Biochemist: What surface does this minibinder cover on its target, a GAF domain-containing protein from Sphingomonas?

The target sequence is: MSPSVETVRQRAVDRSGVLGGRGSGDLQRIVERAAKIFQTPLAAISIIDHQRQWFAAGVGLGGSETPRSVSFCAHAIHRPGEPLVVEDARQDPRFSNNPLVTSDPGVRFYAGVPLVDRMGYALGALCVVDMTPRERPENLIELTMLGHEAEGALRR

The starting binder is: MEEEEEEEKKFRYLFRKAKFLAKEIVKKFKKKGGDLNKEKEKKYLKIIYILILIYLMQQFLKSS

Here is the predicted structure of the unmutated complex.
């Protein structure tokens, strides 16, 4: 019996060293740049670690982790190479009943790019988040390139 | 078998990323007043896609 896709993905998280702080200073600078470029109150590099979303870096976050079940980034990791963009989370069936949407902080806009290791396994995502809906950004290239930088920091 | 699947996963990621980036670049060019008919747009999309893919492959090999 072959190991599940999630088992193999979790092994990549374990091997990455990110939970132990690898790349952390560079990751924080990248997240701060994303928040400035997109002018969002929230930005993060999140790692999908077992059944939690753990924040390796962040701006405007109230804590260091959430359950995986409320993570938008947990959805983003399913299509590496493409951003996940949610213009208004209240109108998206994947997120309309999510506690982060229906209660505080009232998430509306999300844009995230999956971060993969050099074998192609998605560890998490770089994302920007707003409590006001937004149309799809014109500067998604910039988010993707910041994600590329984050992937580089994780490889070091 | 595991090694073959991992290699396929890496290439699929690079192709998808290159395709996304190429589409966004062409989109930005059109919005900045570039005038492209459909035939020229398809040609530039292919060229830009190939250039990005070469770049991404080179970066991928360099970090190995």
């Amino acid at each position: 019996m072959s190991p599940s896709v999630e088992t193999v993905r979790q092994r990549a998280v374990d091997r990455s060293g990110v939970l132990g702080g690898r790349g952390s200073g560079d990751l924080q600078r990248i997240v701060e740049r994303a928040a400035k470029i997109f002018q969002t109150p929230l930005a993060a590099i999140s790692i999908i670690d077992h059944q939690r979303q753990w924040f390796a870096a962040g701006v405007g976050l109230g804590g260091s982790e959430t359950p995986r079940s409320v993570s938008f980034c947990a959805h983003a990791i399913h299509r590496p190479g493409e951003p996940l963009v949610v213009e208004d989370a209240r109108q998206d069936p994947r997120f309309s009943n999510n506690p982060l949407v229906t209660s505080d902080p009232g998430v509306r806009f999300y844009a995230g790019v999956p971060l993969v290791d050099r074998m192609g396994y998605a560890l998490g995502a770089l994302c920007v988040v707003d409590m006001t809906p937004r149309e799809r950004p014109e500067n998604l290239i910039e988010l993707t390139m910041l994600g590329h930088e984050a992937e580089g920091a994780l490889r070091r | 078998m595991e090694e073959e699947e991992e290699e396929e996963k890496k290439f699929r990621y690079l192709f998808r990323k290159a395709k996304f980036l190429a589409k966004e670049i062409v989109k930005k060019f059109k919005k900045k007043g570039g005038d492209l008919n459909k035939e020229k747009e398809k040609k530039y999309l292919k060229i830009i896609y190939i250039l990005i893919l070469i770049y991404l492959m080179q970066q991928f090999l360099k970090s190995s």

Structural biologist: Its first helix lies across the target's loops around P80 and M119 and along the helix bearing I141, T144, H148 and E151. Its second helix reaches target R118. All structures and outcomes here come from computation, with nothing measured at the bench. The binder ends at position 64, so every higher number belongs to the target.

Biochemist: Call the best design so far the parent. Binder R16 hydrogen-bonds to the target's P80 backbone and lies against G81 and E82, near R79, while I25 grazes I141. Does R16E/I25E improve binding?

Structural biologist: No, it is predicted to bind worse, and no reliable pose emerges. Glutamate might suit R79, but it may be repelled by E82, and the other new charge may sit poorly beside hydrophobic I141.

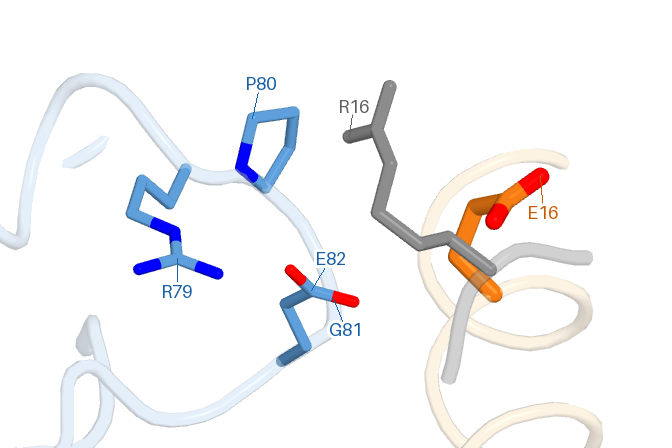
R16E beside target R79, P80, G81 and E82, with the old side chain gray, the new one orange and target residues blue. Each close-up shows one of several predicted models, with close polar atoms joined by dashes; some don't hold up in repeat predictions, and the text doesn't count them.

Biochemist: Binder K10 rests on target R118 and M119, F20 on P83 and L140, and I25 is at the edge of I141. Is K10V/F20L/I25F worse than the parent?

Structural biologist: Yes, worse in the prediction, with its placement uncertain. Leucine may not span P83 and L140 as the ring does, though any of the three mutations could contribute.

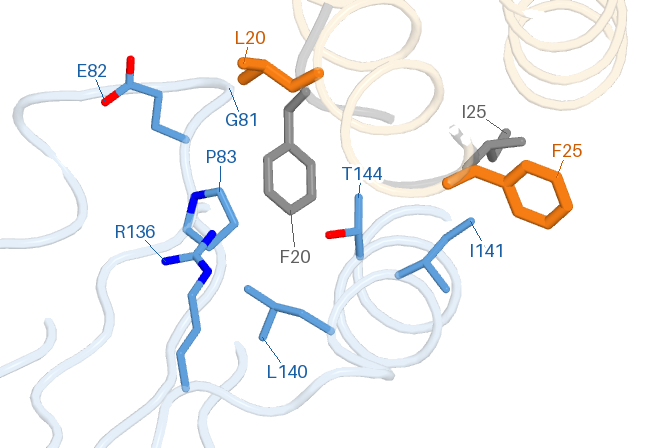
F20L and I25F near target P83, L140 and I141.

Biochemist: Binder K9 touches target G120 and Y121. Y13 contacts P80, G81 and V116 and hydrogen-bonds to E151. Would binding be better or worse after K9Y/Y13N/F20G, which also changes the ring on P83 and L140?

Structural biologist: Worse, according to the prediction, which finds no convincing complex. Removing two central aromatic rings probably costs more packing than a tyrosine at the edge can supply.

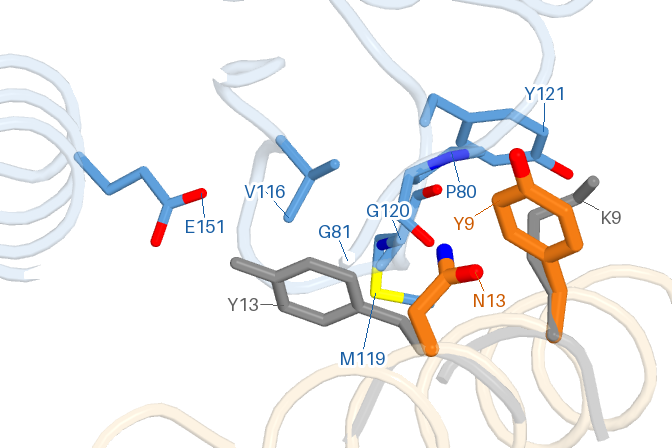
Y13N and K9Y laid onto the parent's pose, near target P80, V116, Y121 and E151.

Biochemist: F20N/K28A changes that same phenylalanine and a lysine lying against target E138 and I141. Stronger binder, weaker binder or no change?

Structural biologist: A weaker predicted binder, with no dependable pose. Polar asparagine is probably a poor partner for P83 and L140, and alanine has little reach.

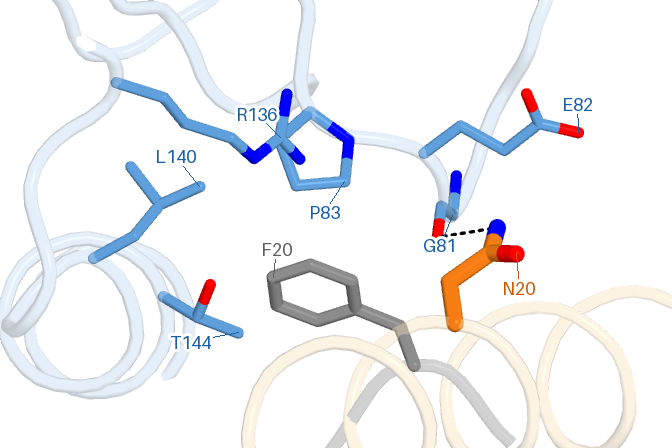
F20N beside target P83 and L140.

Biochemist: How does K28R/Q59E rank against the parent? Binder K28 meets E138 and I141, while Q59 has no lasting target contact.

Structural biologist: Far above it in predicted binding, so this becomes the parent. R28 hydrogen-bonds to the target's E138 backbone and forms a salt bridge with E142. Binder I25 settles onto I141, and E59 just brushes H148. Arginine's broad guanidinium group can engage two partners at once, which plausibly explains the gain, although neither mutation is tested alone.

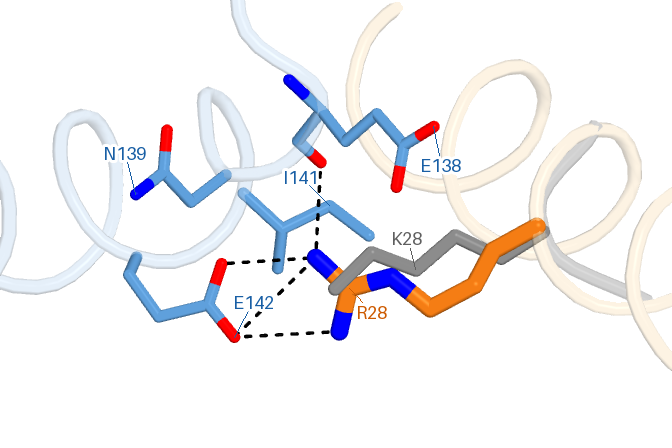
K28R with target E138, N139, I141 and E142.

Biochemist: Binder E6 leans on target M119, F20 covers P83 and L140, and E24 pairs with R136 while touching I141. Is E6N/F20L/E24H tolerated without loss of affinity?

Structural biologist: No, predicted affinity falls sharply, and the binder has no clear placement. Shrinking the ring while removing the neighbouring salt bridge may undermine this whole stretch.

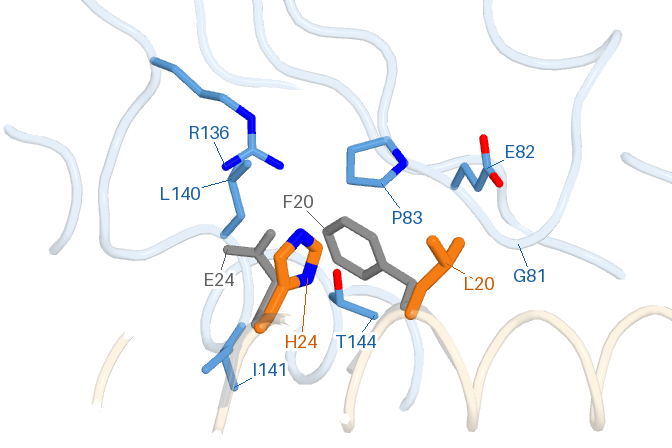
F20L and E24H laid onto the parent's pose, near target P83, R136, L140 and I141.

Biochemist: Does R16N/E24R make it bind better? Those binder positions currently hold the target's P80 backbone and R136.

Structural biologist: No, it is expected to bind far worse. There is no trustworthy pose, but arginine would put a positive charge against R136, and asparagine may be too short to reach P80.

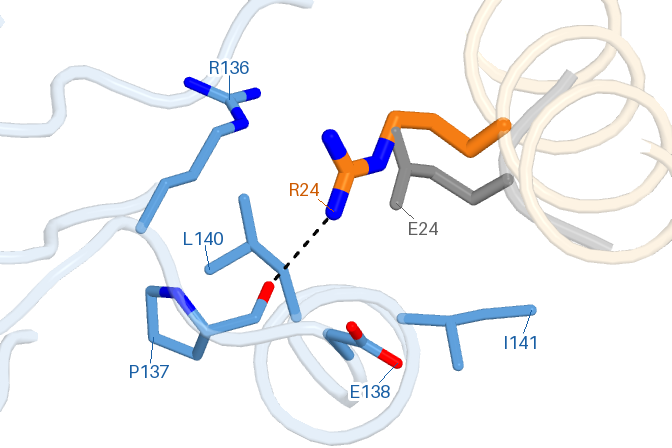
E24R near target R136, E138 and I141.

Biochemist: Binder E6 touches M119, R16 bonds to the P80 backbone, and L56 skims H148. Is the E6D/R16Q/L56A mutant worse than the parent?

Structural biologist: Yes, far worse as modelled. D6 keeps M119 and adds packing and a hydrogen bond with Y121, but Q16 hardly reaches P80 and G81, and A56 leaves the target. The looser hold on the P80 loop is a likely cause, perhaps alongside the lost leucine bulk.

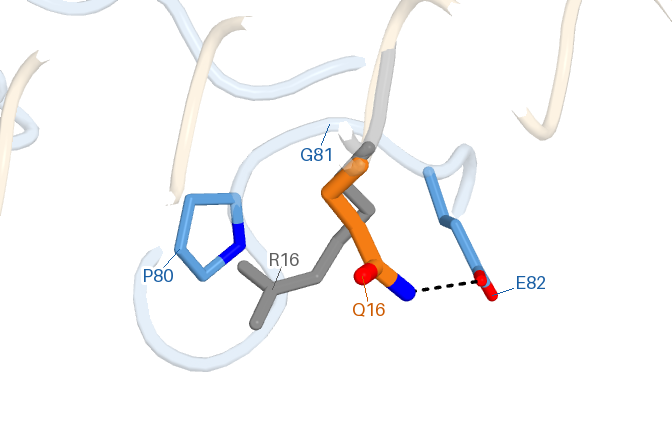
R16Q beside target P80, G81 and E82.

Biochemist: Binder L21 sits against target I141 and T144, and E59 brushes H148. Better or worse after L21F/E59Q?

Structural biologist: Much worse, the prediction says, with no settled pose. Phenylalanine may be too bulky against the target helix, but undoing the earlier mutation at 59 could matter too.

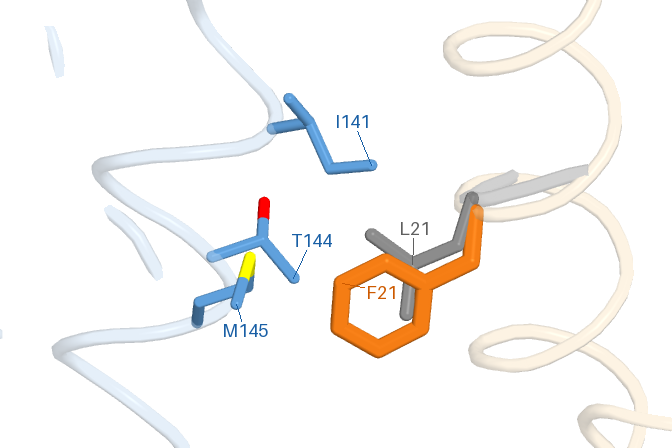
L21F near target I141, T144 and M145.

Biochemist: Binder K10 lies on target R118 and M119. Is K10M stronger, weaker or unchanged?

Structural biologist: Stronger in the prediction, and it is carried forward. M10 contacts V116 and M119. This mutation stands alone, so it earns the credit. Methionine probably suits those hydrophobic neighbours while removing a positive charge near R118. Valine here belonged to a losing mutant, but it is shorter and came with other changes.

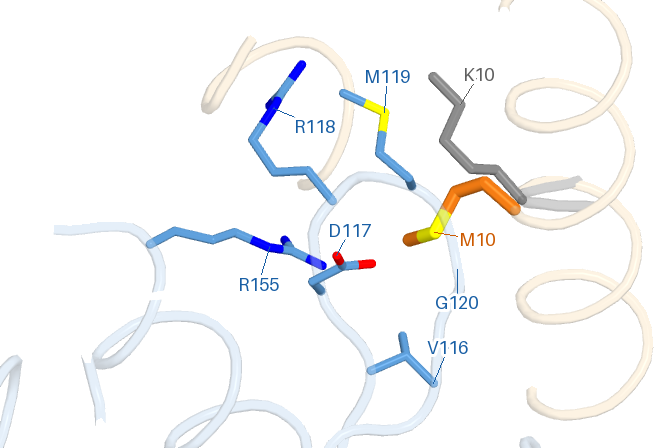
K10M among target V116, R118 and M119.

Biochemist: Binder R28 engages E138 and E142, K31 forms a salt bridge with E138, and the S63 backbone bonds to R118. Where does R28W/K31M/S63E rank?

Structural biologist: Far below the parent in computed binding. W28 makes no stable contact, M31 touches E138 without the charge pair, and binder I25 loses I141. E63 keeps the backbone bond and gains a salt bridge to R155, apparently too little to offset the losses at the target's acidic patch.

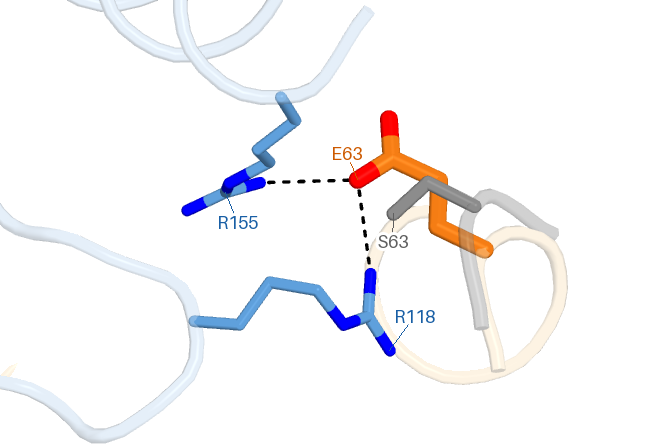
S63E with target R118 and R155.

Biochemist: Binder E6 now contacts M119 and hydrogen-bonds to Y121, Y13 bonds to E151, and E24 pairs with R136. Is E6Q/Y13F/E24D tolerated?

Structural biologist: No, much of the predicted affinity is lost, and the pose is unresolved. Phenylalanine lacks the hydroxyl for E151, and aspartate may fall short of R136. Even conservative mutations can disrupt polar geometry, though their effects cannot be separated here.

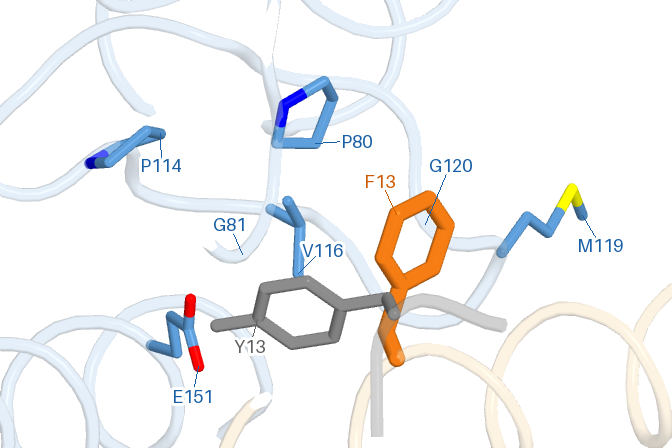
Y13F near target P80, G81, V116 and E151.

Biochemist: Binder K9 rests on G120 and Y121, while L56 and S64 only graze H148 and R118, respectively. Does K9R/L56F/S64Q improve binding?

Structural biologist: Yes, predicted binding goes up, making this the parent. R9 adds a hydrogen bond to Y121, which binder E6 lets go. F56 lies against H148, binder E59 now hydrogen-bonds to that histidine, and Q64 has no regular partner. The gain may come from R9, a better engaged second helix, or both.

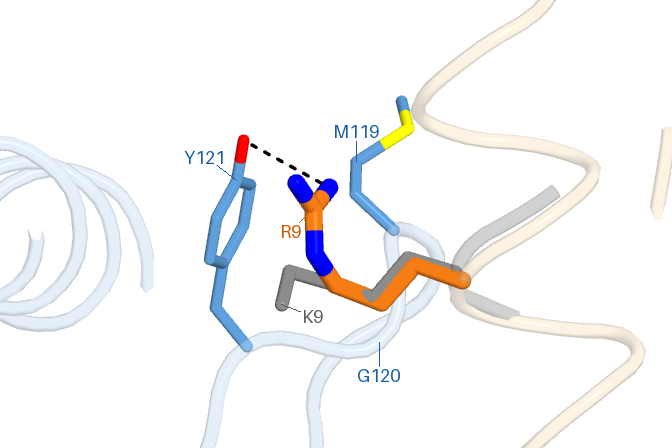
K9R beside target M119, G120 and Y121.

Biochemist: Binder K19 makes no persistent contact with the target. Is K19R worse than the parent?

Structural biologist: No, they are predicted to be comparable, and the parent stays. Arginine finds no partner either, which probably explains it.

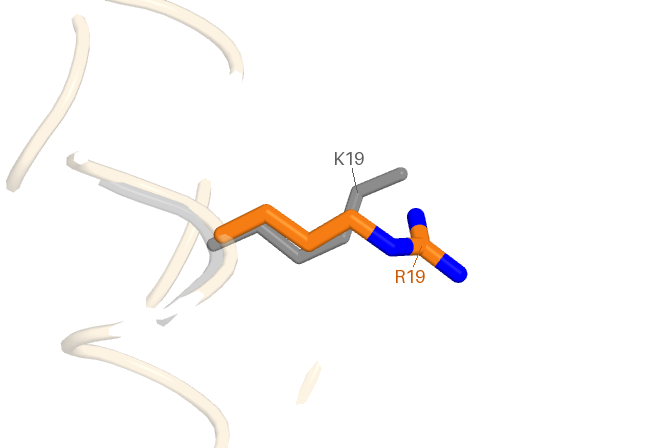
K19R, with no target residue close enough to draw.

Biochemist: Binder F60 now only brushes target R118. Better or worse after F60W?

Structural biologist: Neither, predicted binding is similar, so it is not kept. W60 hydrogen-bonds to the R118 backbone, while binder E6 regains Y121 and M10 regains V116, a contact that comes and goes. The added contacts don't explain the flat result.

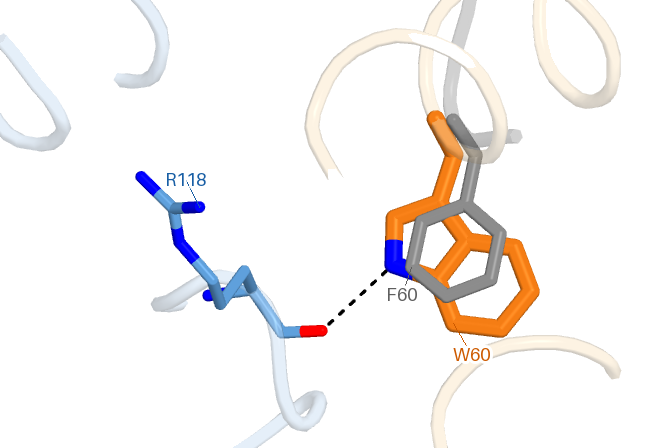
F60W beside target R118.

Biochemist: Binder K17 touches T144, hydrogen-bonds to H148 and pairs with E151, while K31 pairs with E138. Is K17R/K31D stronger, weaker or unchanged?

Structural biologist: No change is predicted, and the parent stands. R17 keeps T144 and E151 and adds G81. Binder positions 17 and 59 lose their bonds to H148, D31 disengages, and F56 picks up M145. Either the lost contacts are dispensable or the new ones compensate.

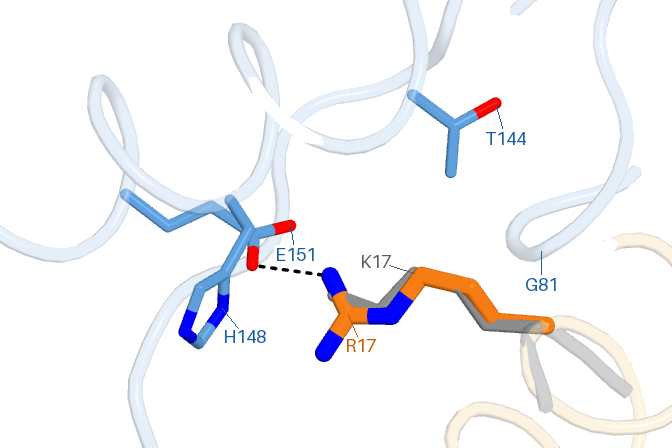
K17R among target G81, T144, H148 and E151.

Biochemist: Binder E24 forms its salt bridge with target R136, and K27 sits near that same arginine. How does E24K/K27R rank?

Structural biologist: Below the parent in predicted binding. K24 still touches I141 but brings a like charge to R136. R27 makes no lasting contact, and binder M10 reaches V116. Turning attraction into repulsion at 24 is the likely cost.

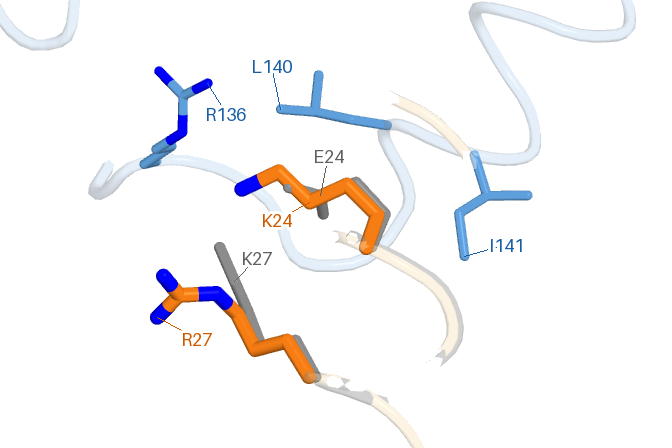
E24K and K27R near target R136, L140 and I141.

Biochemist: Binder R9 hydrogen-bonds to Y121, R16 to the P80 backbone, and the S63 backbone to R118. Is R9Q/R16K/S63Y tolerated?

Structural biologist: Yes, with predicted affinity about unchanged, though it is not adopted. All three bonds go, but Q9 bonds to the M119 backbone, K16 stays against G81 and E82, and Y63 grazes R118. Binder E6 recovers its Y121 bond, and M10 touches V116. These contacts may compensate, and lysine preserves a long, positive side chain at 16.

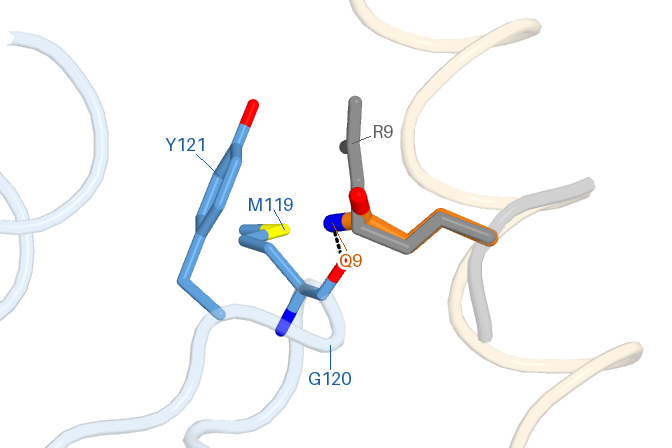
R9Q beside target M119, G120 and Y121.

Biochemist: Which design comes out best overall?

Structural biologist: The one carrying K9R/K10M/K28R/L56F/Q59E/S64Q. It is predicted to bind far better than the start, with a confidently modelled interface.

Its sequence is: MEEEEEEERMFRYLFRKAKFLAKEIVKRFKKKGGDLNKEKEKKYLKIIYILILIYFMQEFLKSQ

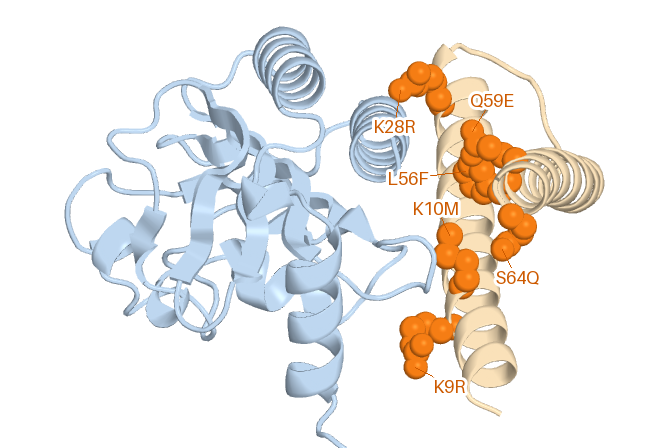
The final complex, with the target pale blue, the binder pale orange and side chains that differ from the start as orange spheres.

Biochemist: What does this target want from a binder?

Structural biologist: The predictions favor a first helix with a hydrophobic strip: methionine at 10 against target M119, tyrosine at 13 between the P80 loop and E151, phenylalanine at 20 over P83 and L140, and aliphatic L21 and I25 on I141.

Around that strip they favor matched charges, with glutamate at 24 for target R136, arginine at 28 for E138 and E142, and long, positive side chains at 16 and 17, near E82 and E151. On the second helix, the preferred design sets an aromatic ring at 56 and glutamate at 59 against H148. Binder positions 9, 19, 31, 60 and 63 appear to allow some variety.

They disfavor mutants that shrink F20, replace Y13 or E24, enlarge L21, or remove the positive charge at 16 or 28. Most of those mutations come in groups, so each position's role remains an inference, and an extra modelled contact does not by itself mean better predicted binding.